Tuning an antibody against a HIT domain protein

The target is a HIT domain-containing protein from the Microgenomates group.

Target sequence: MKDCIFCKIVSGDISSYKVYEDKDFLSFLDIRPLTKGNCLVIPKKHYSWTYDVPSFGKYFEVAKKVGLAAQKTFKSDWICFLTLGLEVPHAHIRVIPRYKNDLHEAVINLNRIENFSEKQMINFAKKISQIIN

Starting antibody Fv: VH: DVQLQESGPSLVKPSQTLSLTCSVTGDAMDYALWSWIRKFPGNRLEYMGYVNYKGSTYYNPSLKSRISITRDTSKNQYYLDLNSVTTEDTATYYCANTQFGYWGQGTLVTVSA VL: DIVLTQSPATLSVTPGNSVSLSCRASQSVRYLLHWYQQKSHESPRLLIKAAFLRESGIPSRFSGSGSGTDFTLSINSVETEDFGMYFCQQYFSKLRTFGGGTKLEIK

Backbone model:
């Protein structure tokens, strides 16, 4: 889709901190991360909602792989998966490493955005990617 | 850290081709795109185009017939060719990834007889 | 083309006072908008990423807000080192575009 920012990331017309790619799916760090290591997992083909993705089970297996890699990389205490989709109408699974002191409590606070340097983001993506491969 | 540096001539005659090289050092990301931007006298910035990590290019329509952006990934170098220059092409030229805030130092190119 | 209109063109301020710089896009760029500072003889310096995220090393007196078409850069308690040009830049479209800039100068 011409106006979809995730389609532009898939085409390489917007830069990303990529952590995983296969034939059907792409994962990269969220540039508005809720926690350290927060990734998105998206289908390369444009579907509006996660439940529109034909290979839904395979889609969540990729999200699990990314989540476990982020957990190992940053030693997070658990992982949350979230599929809201209200800001960008392209299917995305938020993979959110959780830490006991991350201040998100029982319900993820979408307004609590972390700010990491470019150098940190590059390093995070590199480390997660190395564990996946 | 990622660093960019432009190199090339500072003076080019009208009707010639302006050719610049951008050298990228440090941990260059496999998934980034690299751009050329110019700043005219009077502080107007113009985005000229990019080449992305897949080798796809995009050129500003105002320059499309005159511009070529290429890369040599083995050298981490990116190139600008701007054909048939005029005095209106006098500007400071930058290579950059403007999304991540990486810019070279800029190189002033004067187009003069 | 997505046109970015910055206002005012020139902003004179006494150090210590606070200012706001405006950037308006001709169509929605969502949050894909950056703020840059450029001082004389220097390369542009990224200040604010994605409308509101301060870049590493940028003083906390700088902040950004807005989304869609209307964006603001705020500088609380302007310091003498803050004088120079400020540009907004969108990366929503393949043709990235810059605003015309706001010159921040001492009053």
């Amino acid at each position: 889709m011409k106006d979809c920012i995730f389609c532009k990331i898939v085409s390489g017309d917007i830069s990303s901190y990529k952590v995983y790619e296969d034939k059907d799916f792409l994962s990269f760090l969220d540039i508005r991360p809720l926690t350290k290591g927060n990734c998105l997992v998206i289908p390369k083909k444009h579907y509006s909602w996660t439940y529109d993705v034909p290979s839904f089970g395979k889609y969540f297996e990729v999200a699990k792989k990314v989540g476990l890699a982020a957990q190992k990389t940053f030693k997070s205490d658990w992982i949350c998966f979230l599929t809201l989709g209200l800001e960008v109408p392209h299917a995305h699974i938020r993979v959110i490493p959780r830490y006991k002191n991350d201040l998100h409590e029982a319900v993820i606070n979408l307004n609590r955005i972390e700010n990491f340097s470019e150098k940190q983001m590059i390093n995070f993506a590199k480390k997660i990617s190395q564990i996946i491969n | 850290d990622v660093q960019l540096q432009e190199s090339g001539p500072s003076l080019v005659k009208p009707s010639q081709t302006l050719s610049l090289t951008c050298s990228v050092t440090g941990d260059a990301m496999d998934y980034a795109l690299w751009s050329w931007i110019r700043k005219f006298p009077g502080n107007r910035l113009e985005y000229m185009g990019y080449v992305n990590y897949k080798g796809s290019t995009y050129y500003n329509p105002s320059l499309k017939s005159r511009i070529s952006i290429t890369r040599d990934t083995s050298k981490n170098q990116y190139y600008l060719d701007l054909n048939s220059v005029t005095t209106e092409d006098t500007a400071t030229y930058y290579c950059a990834n403007t999304q991540f805030g990486y810019w070279g130092q800029g190189t002033l190119v004067t187009v003069s007889a | 083309d997505i046109v970015l209109t910055q206002s005012p063109a020139t902003l004179s301020v006494t150090p210590g006072n606070s200012v706001s710089l405006s950037c308006r896009a001709s169509q929605s760029v969502r949050y894909l908008l950056h703020w840059y500072q450029q001082k004389s003889h220097e390369s542009p310096r990224l200040l604010i990423k994605a409308a509101f995220l301060r870049e590493s090393g940028i003083p906390s007196r700088f902040s950004g807000s807005g989304s869609g078409t209307d964006f603001t850069l705020s500088i609380n308690s302007v310091e003498t080192e803050d004088f120079g040009m400020y540009f907004c830049q969108q990366y929503f479209s393949k043709l990235r575009t810059f605003g015309g800039g706001t010159k921040l100068e001492i009053k």

The site centres on the target's Gly12–Lys18 loop, along with Ile5, Ile31, Arg32, Glu87, Val88 and the stretch from Ile113 to Ile122. Antibody residues carry H: (heavy) or L: (light) and are numbered sequentially along each chain, while target residues have no prefix.

Each variant is built on the best design so far, the reference, and compared with it. All structures and binding effects here are computed and would need checking by experiment.

1. What does L:Arg54Tyr + L:Ser93Asp do to binding? Predicted binding holds steady, so the reference stays. L:Tyr54 keeps the backbone hydrogen bond to Asn115, which needs no particular side chain, and adds some packing there. Position L:93 only grazes Lys8 as either serine or aspartate.

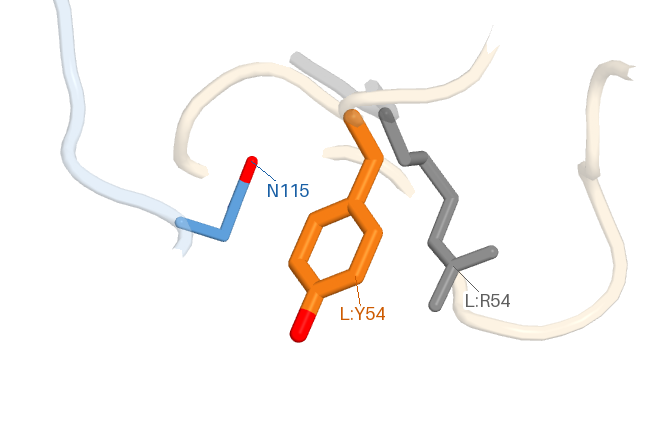
L:Arg54Tyr beside Asn115, with the old side chain gray, the new one orange and the target blue. In every panel, a dashed line is a polar contact in that particular model; a bond that most other predictions lack is treated as absent in the text.

2. Does H:Phe100Ile + L:Ser56Pro reduce affinity? Yes, predicted affinity falls, and the pair is dropped. H:Phe100 lies against Ser15, Tyr17 and Glu118, whereas the smaller isoleucine reaches only Glu118. L:Pro56 touches Ser117 as serine did, so the missing ring is the likelier cause.

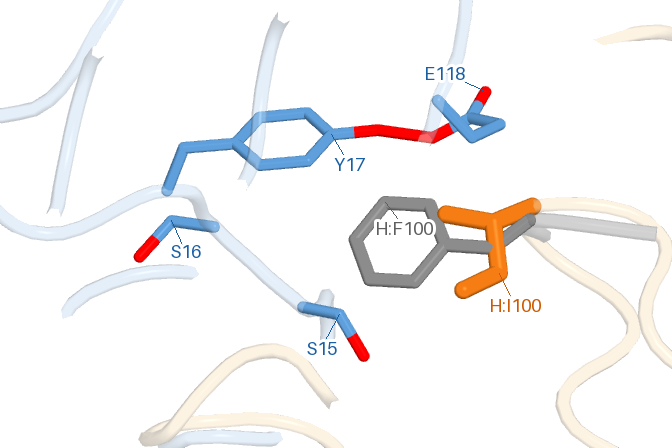
H:Phe100Ile with target residues Ser15, Ser16, Tyr17 and Glu118.

3. What is the net effect of L:Tyr31Phe + L:Phe52Ile? A predicted gain, making this the new reference. L:Phe31 sheds a hydroxyl but still rests against Ile31 and Arg32, while L:Ile52 largely withdraws from Arg32 and Ile113. Neither adds a contact, so the reason for the gain is unclear.

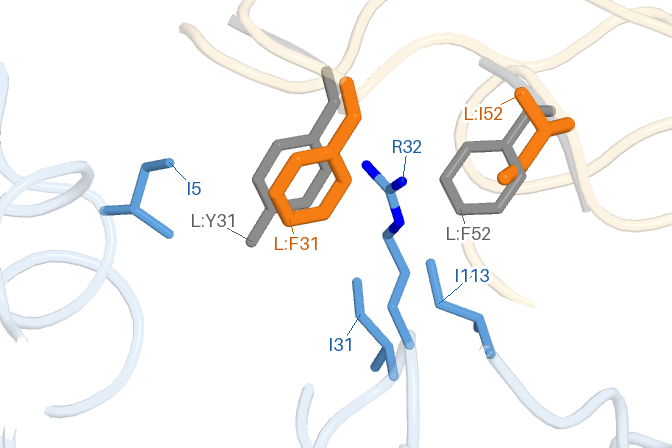
L:Tyr31Phe + L:Phe52Ile with target residues Ile5, Ile31, Arg32 and Ile113.

4. Does H:Tyr50Arg + L:Leu32Met make the antibody stick better? No, modelled binding is far worse, and neither mutation is kept. H:Tyr50 both hydrogen-bonds to Asp13 and packs against it. Arginine substitutes a salt bridge, and heavy-chain packing at Gly12, Ser16 and Tyr17 disappears. L:Met32 keeps Ile5 and adds Ile14. A charge pair may be a poor replacement for the ring's fit, though methionine could share the blame.

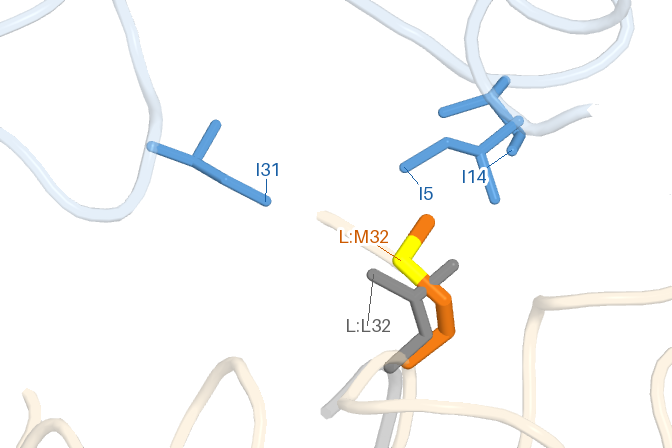
L:Leu32Met with target residues Ile5, Ile14 and Ile31.

5. With H:Tyr50Ala + L:Leu53Ala, would the antibody hold on more firmly? No, it is predicted to hold far less firmly, so the reference stands. H:Ala50 loses Asp13, and L:Ala53 gives up leucine's contacts with Arg32, Ile113 and Asn115. Shortening both side chains strips two separate patches, and either could account for the loss.

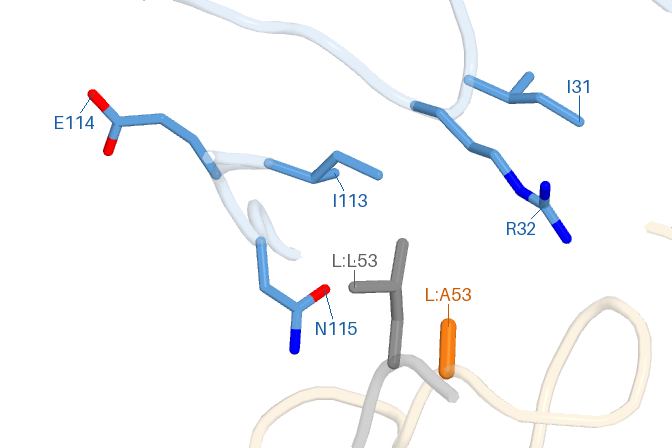
L:Leu53Ala with target residues including Arg32, Ile113 and Asn115.

6. How would H:Gln99Asp + L:Arg30Tyr change the interaction? It is expected to strengthen it, and the variant becomes the reference. H:Asp99 retains glutamine's hydrogen bond to the Ser15 backbone and adds one to the serine hydroxyl, a good partner for a carboxylate. L:Tyr30 trades arginine's bond to the Glu87 backbone for packing against hydrophobic Ile5. Either change could be responsible.

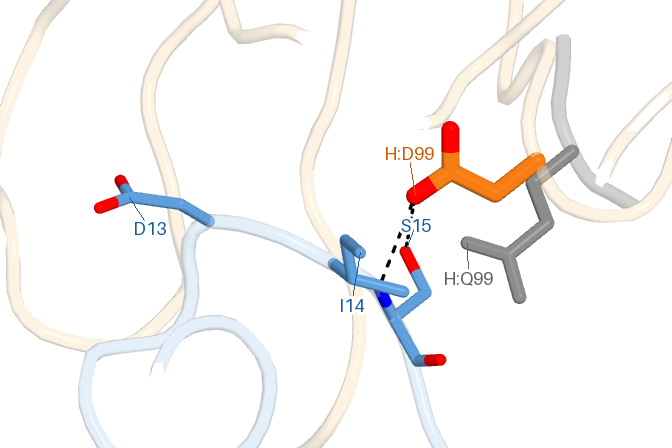
H:Gln99Asp with target residues Asp13, Ile14 and Ser15.

7. What does H:Tyr31Phe + H:Leu33Phe do to binding? Nothing notable in the prediction, so the reference is unchanged. H:Phe31 stays against Lys18 but loses a backbone hydrogen bond with Ser16. H:Phe33 still meets Asp13, and packs against Ser15 where leucine made a backbone bond. New packing, including H:Met29 against Tyr17 and Ile122, may offset the lost bonds.

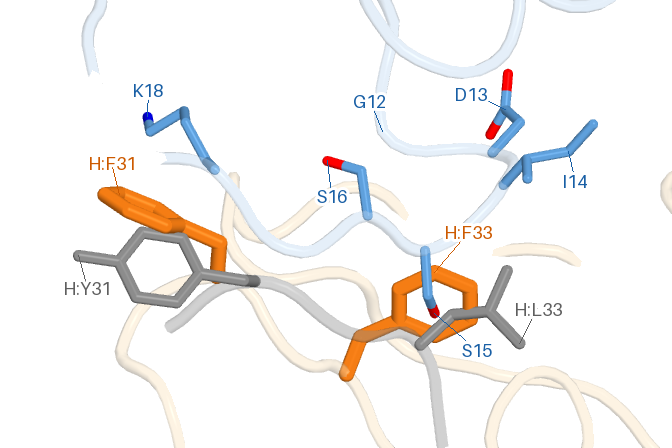
H:Tyr31Phe + H:Leu33Phe with target residues Gly12 to Ser16 and Lys18.

8. Does H:Phe100Arg + L:Tyr30Met reduce affinity? No, it raises predicted affinity, and both mutations enter the reference. H:Phe100 offered only packing, along Ser15 to Tyr17. Arginine, long and positively charged, lies against Tyr17 and Glu118, hydrogen-bonds to the Ser16 backbone and forms a salt bridge with Glu118. Flexible L:Met30 keeps Ile5 and also reaches Glu87 and Val88. Both plausibly contribute.

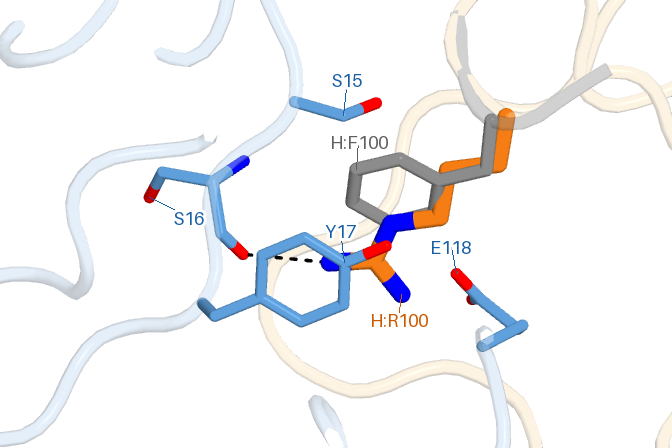
H:Phe100Arg with target residues Ser15, Ser16, Tyr17 and Glu118.

9. What is the net effect of L:Phe31Gly + L:Tyr91Phe? Computed binding is about the same, and the pair is not adopted. Glycine gives up the ring's packing against Ile31 and Arg32, and L:Phe91 only brushes Ile14, where tyrosine sat snugly. L:Ile52 now leans on Arg32, which may compensate, or the lost contacts may simply matter little.

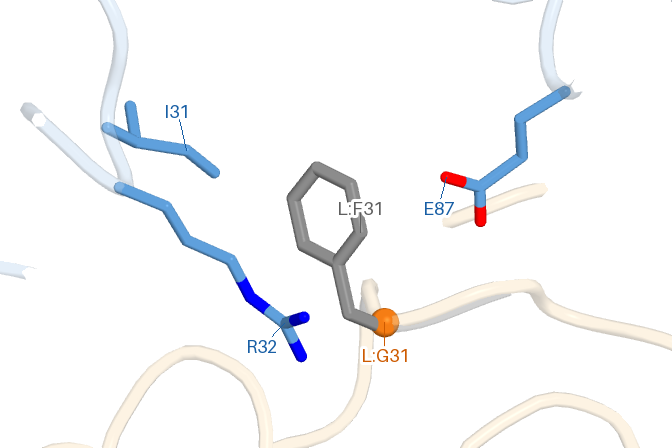
L:Phe31Gly with target residues Ile31, Arg32 and Glu87.

10. Does L:Phe31His + L:Leu32Gln make the antibody stick better? No, predicted binding worsens, so the reference remains. L:His31 keeps Arg32 and gains a hydrogen bond to Glu87 but leaves Ile31. L:Gln32 touches Ile5 as leucine did. Since the variant with glycine at L:31 held up, the likelier problem is a polar amide beside hydrophobic Ile5.

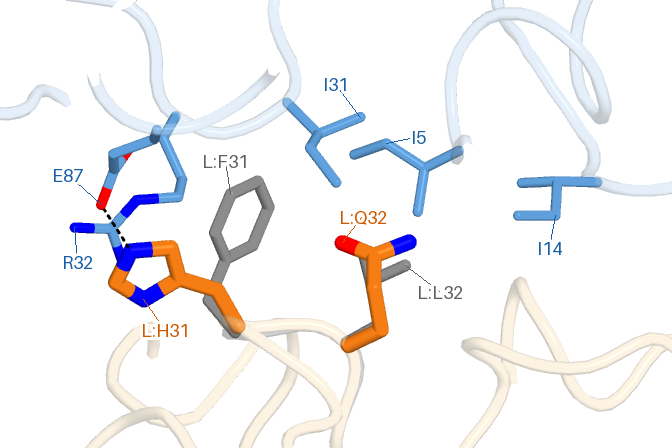
L:Phe31His + L:Leu32Gln with target residues Ile5, Ile14, Ile31, Arg32 and Glu87.

11. Would H:Leu33Lys + H:Lys54Trp give a firmer hold? No, the predicted hold is far weaker, and both are discarded. In the reference, H:Leu33 sits against Asp13, while H:Lys54 bonds to the Val10 backbone and touches Ser11. The variant cannot be placed reliably on the target, so its contacts offer no explanation.

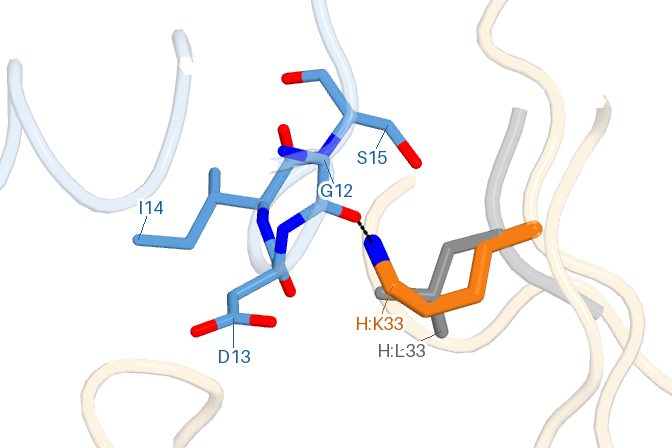
H:Leu33Lys with target residues Gly12 to Ser15.

12. How would H:Leu33His + L:Ile52Trp change the interaction? It is predicted to weaken it greatly, leaving the reference in place. H:His33 keeps the backbone bond to Ser15 but shifts from Asp13 to Ile14, and H:Tyr50 also loses its packing against Asp13. Bulky L:Trp52 presses on Arg32 and Ile113, which isoleucine hardly reached. A disturbed fit around Asp13, too much bulk at L:52, or both could be at fault.

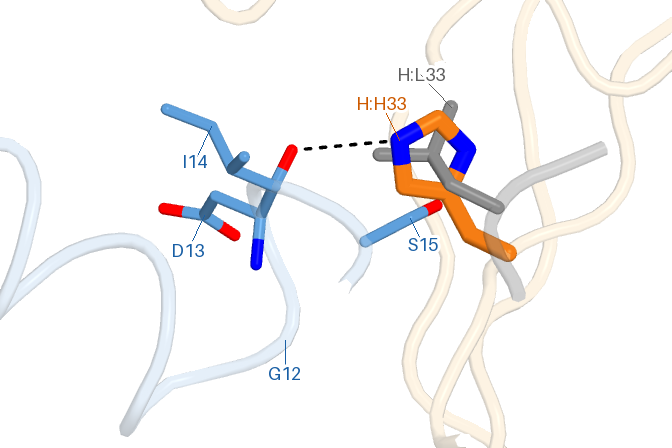
H:Leu33His with target residues Gly12 to Ser15.

13. What does H:Asp99His + L:Leu32Met do to binding? It weakens modelled binding, and neither is carried forward. H:His99 preserves the hydrogen bonds to Ser15, L:Met32 still meets Ile5, and both add contact with Ile14. However, L:Tyr91 loses Ile14, and the bonds from H:Leu33 to Ser15 and H:Tyr102 to Glu118 disappear. The longer side chains may crowd their neighbours.

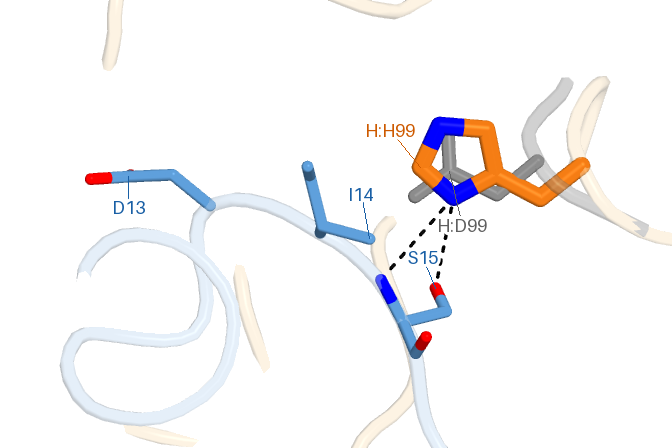
H:Asp99His with target residues Asp13, Ile14 and Ser15.

14. Does H:Tyr50Thr + H:Arg100Ile reduce affinity? Yes, computed affinity drops, and the reference is retained. H:Thr50 appears too short to reach Asp13. H:Ile100 still touches Glu118 but forfeits the salt bridge, the Ser16 bond and the Tyr17 packing. New contacts from H:Met29 apparently fail to make up the difference.

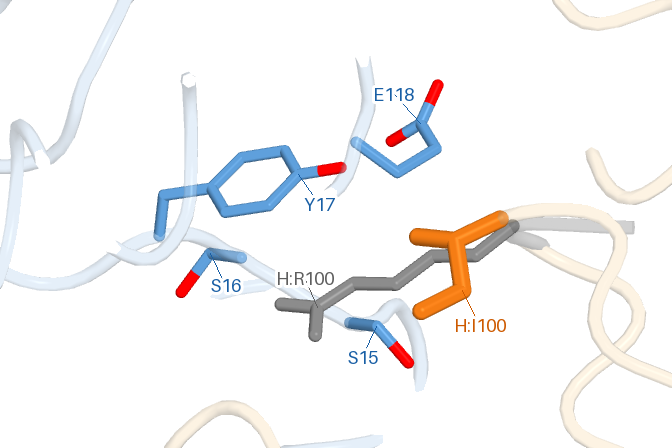
H:Arg100Ile with target residues Ser15, Ser16, Tyr17 and Glu118.

The best design is variant 8, predicted to bind far better than the start and with a confidently modelled interface. Relative to the start, it carries H:Gln99Asp + H:Phe100Arg + L:Arg30Met + L:Tyr31Phe + L:Phe52Ile.

Final sequence: VH: DVQLQESGPSLVKPSQTLSLTCSVTGDAMDYALWSWIRKFPGNRLEYMGYVNYKGSTYYNPSLKSRISITRDTSKNQYYLDLNSVTTEDTATYYCANTDRGYWGQGTLVTVSA VL: DIVLTQSPATLSVTPGNSVSLSCRASQSVMFLLHWYQQKSHESPRLLIKAAILRESGIPSRFSGSGSGTDFTLSINSVETEDFGMYFCQQYFSKLRTFGGGTKLEIK

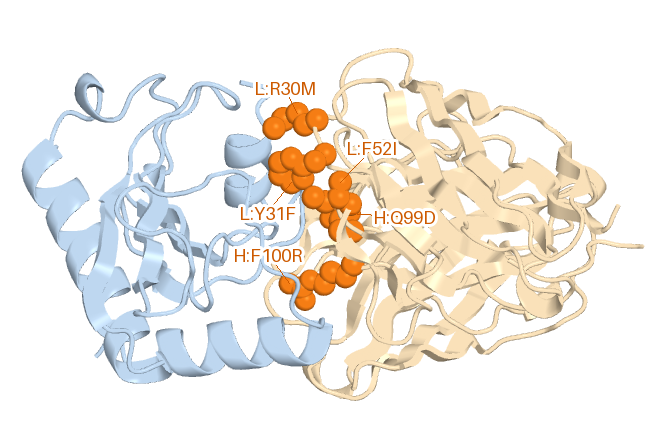
The final complex, with the target pale blue, the antibody pale orange and side chains that differ from the start as orange spheres.

What does this target want from a binder? Mutations came in pairs, so preferences at single positions are inferences. The predictions favor a close fit around Asp13 to Ser15. Tyrosine at H:50 and a hydrophobic side chain at H:33 (leucine, with phenylalanine tolerated) pack against Asp13, while the unchanged L:Lys94 pairs with its charge. A compact hydrogen-bond acceptor, aspartate at H:99, holds Ser15.

Around that core, the predictions favor arginine at H:100 to span Ser16, Tyr17 and Glu118, and nonpolar side chains against Ile5: methionine at L:30 and leucine at L:32. Positions L:31, L:54 and L:93 appear more forgiving.

The predictions argue against replacing H:Tyr50 or L:Leu32, putting lysine or histidine at H:33, or using isoleucine at H:100. Extra contacts alone are a poor guide, since every variant that adds packing against Ile14 is predicted to bind worse.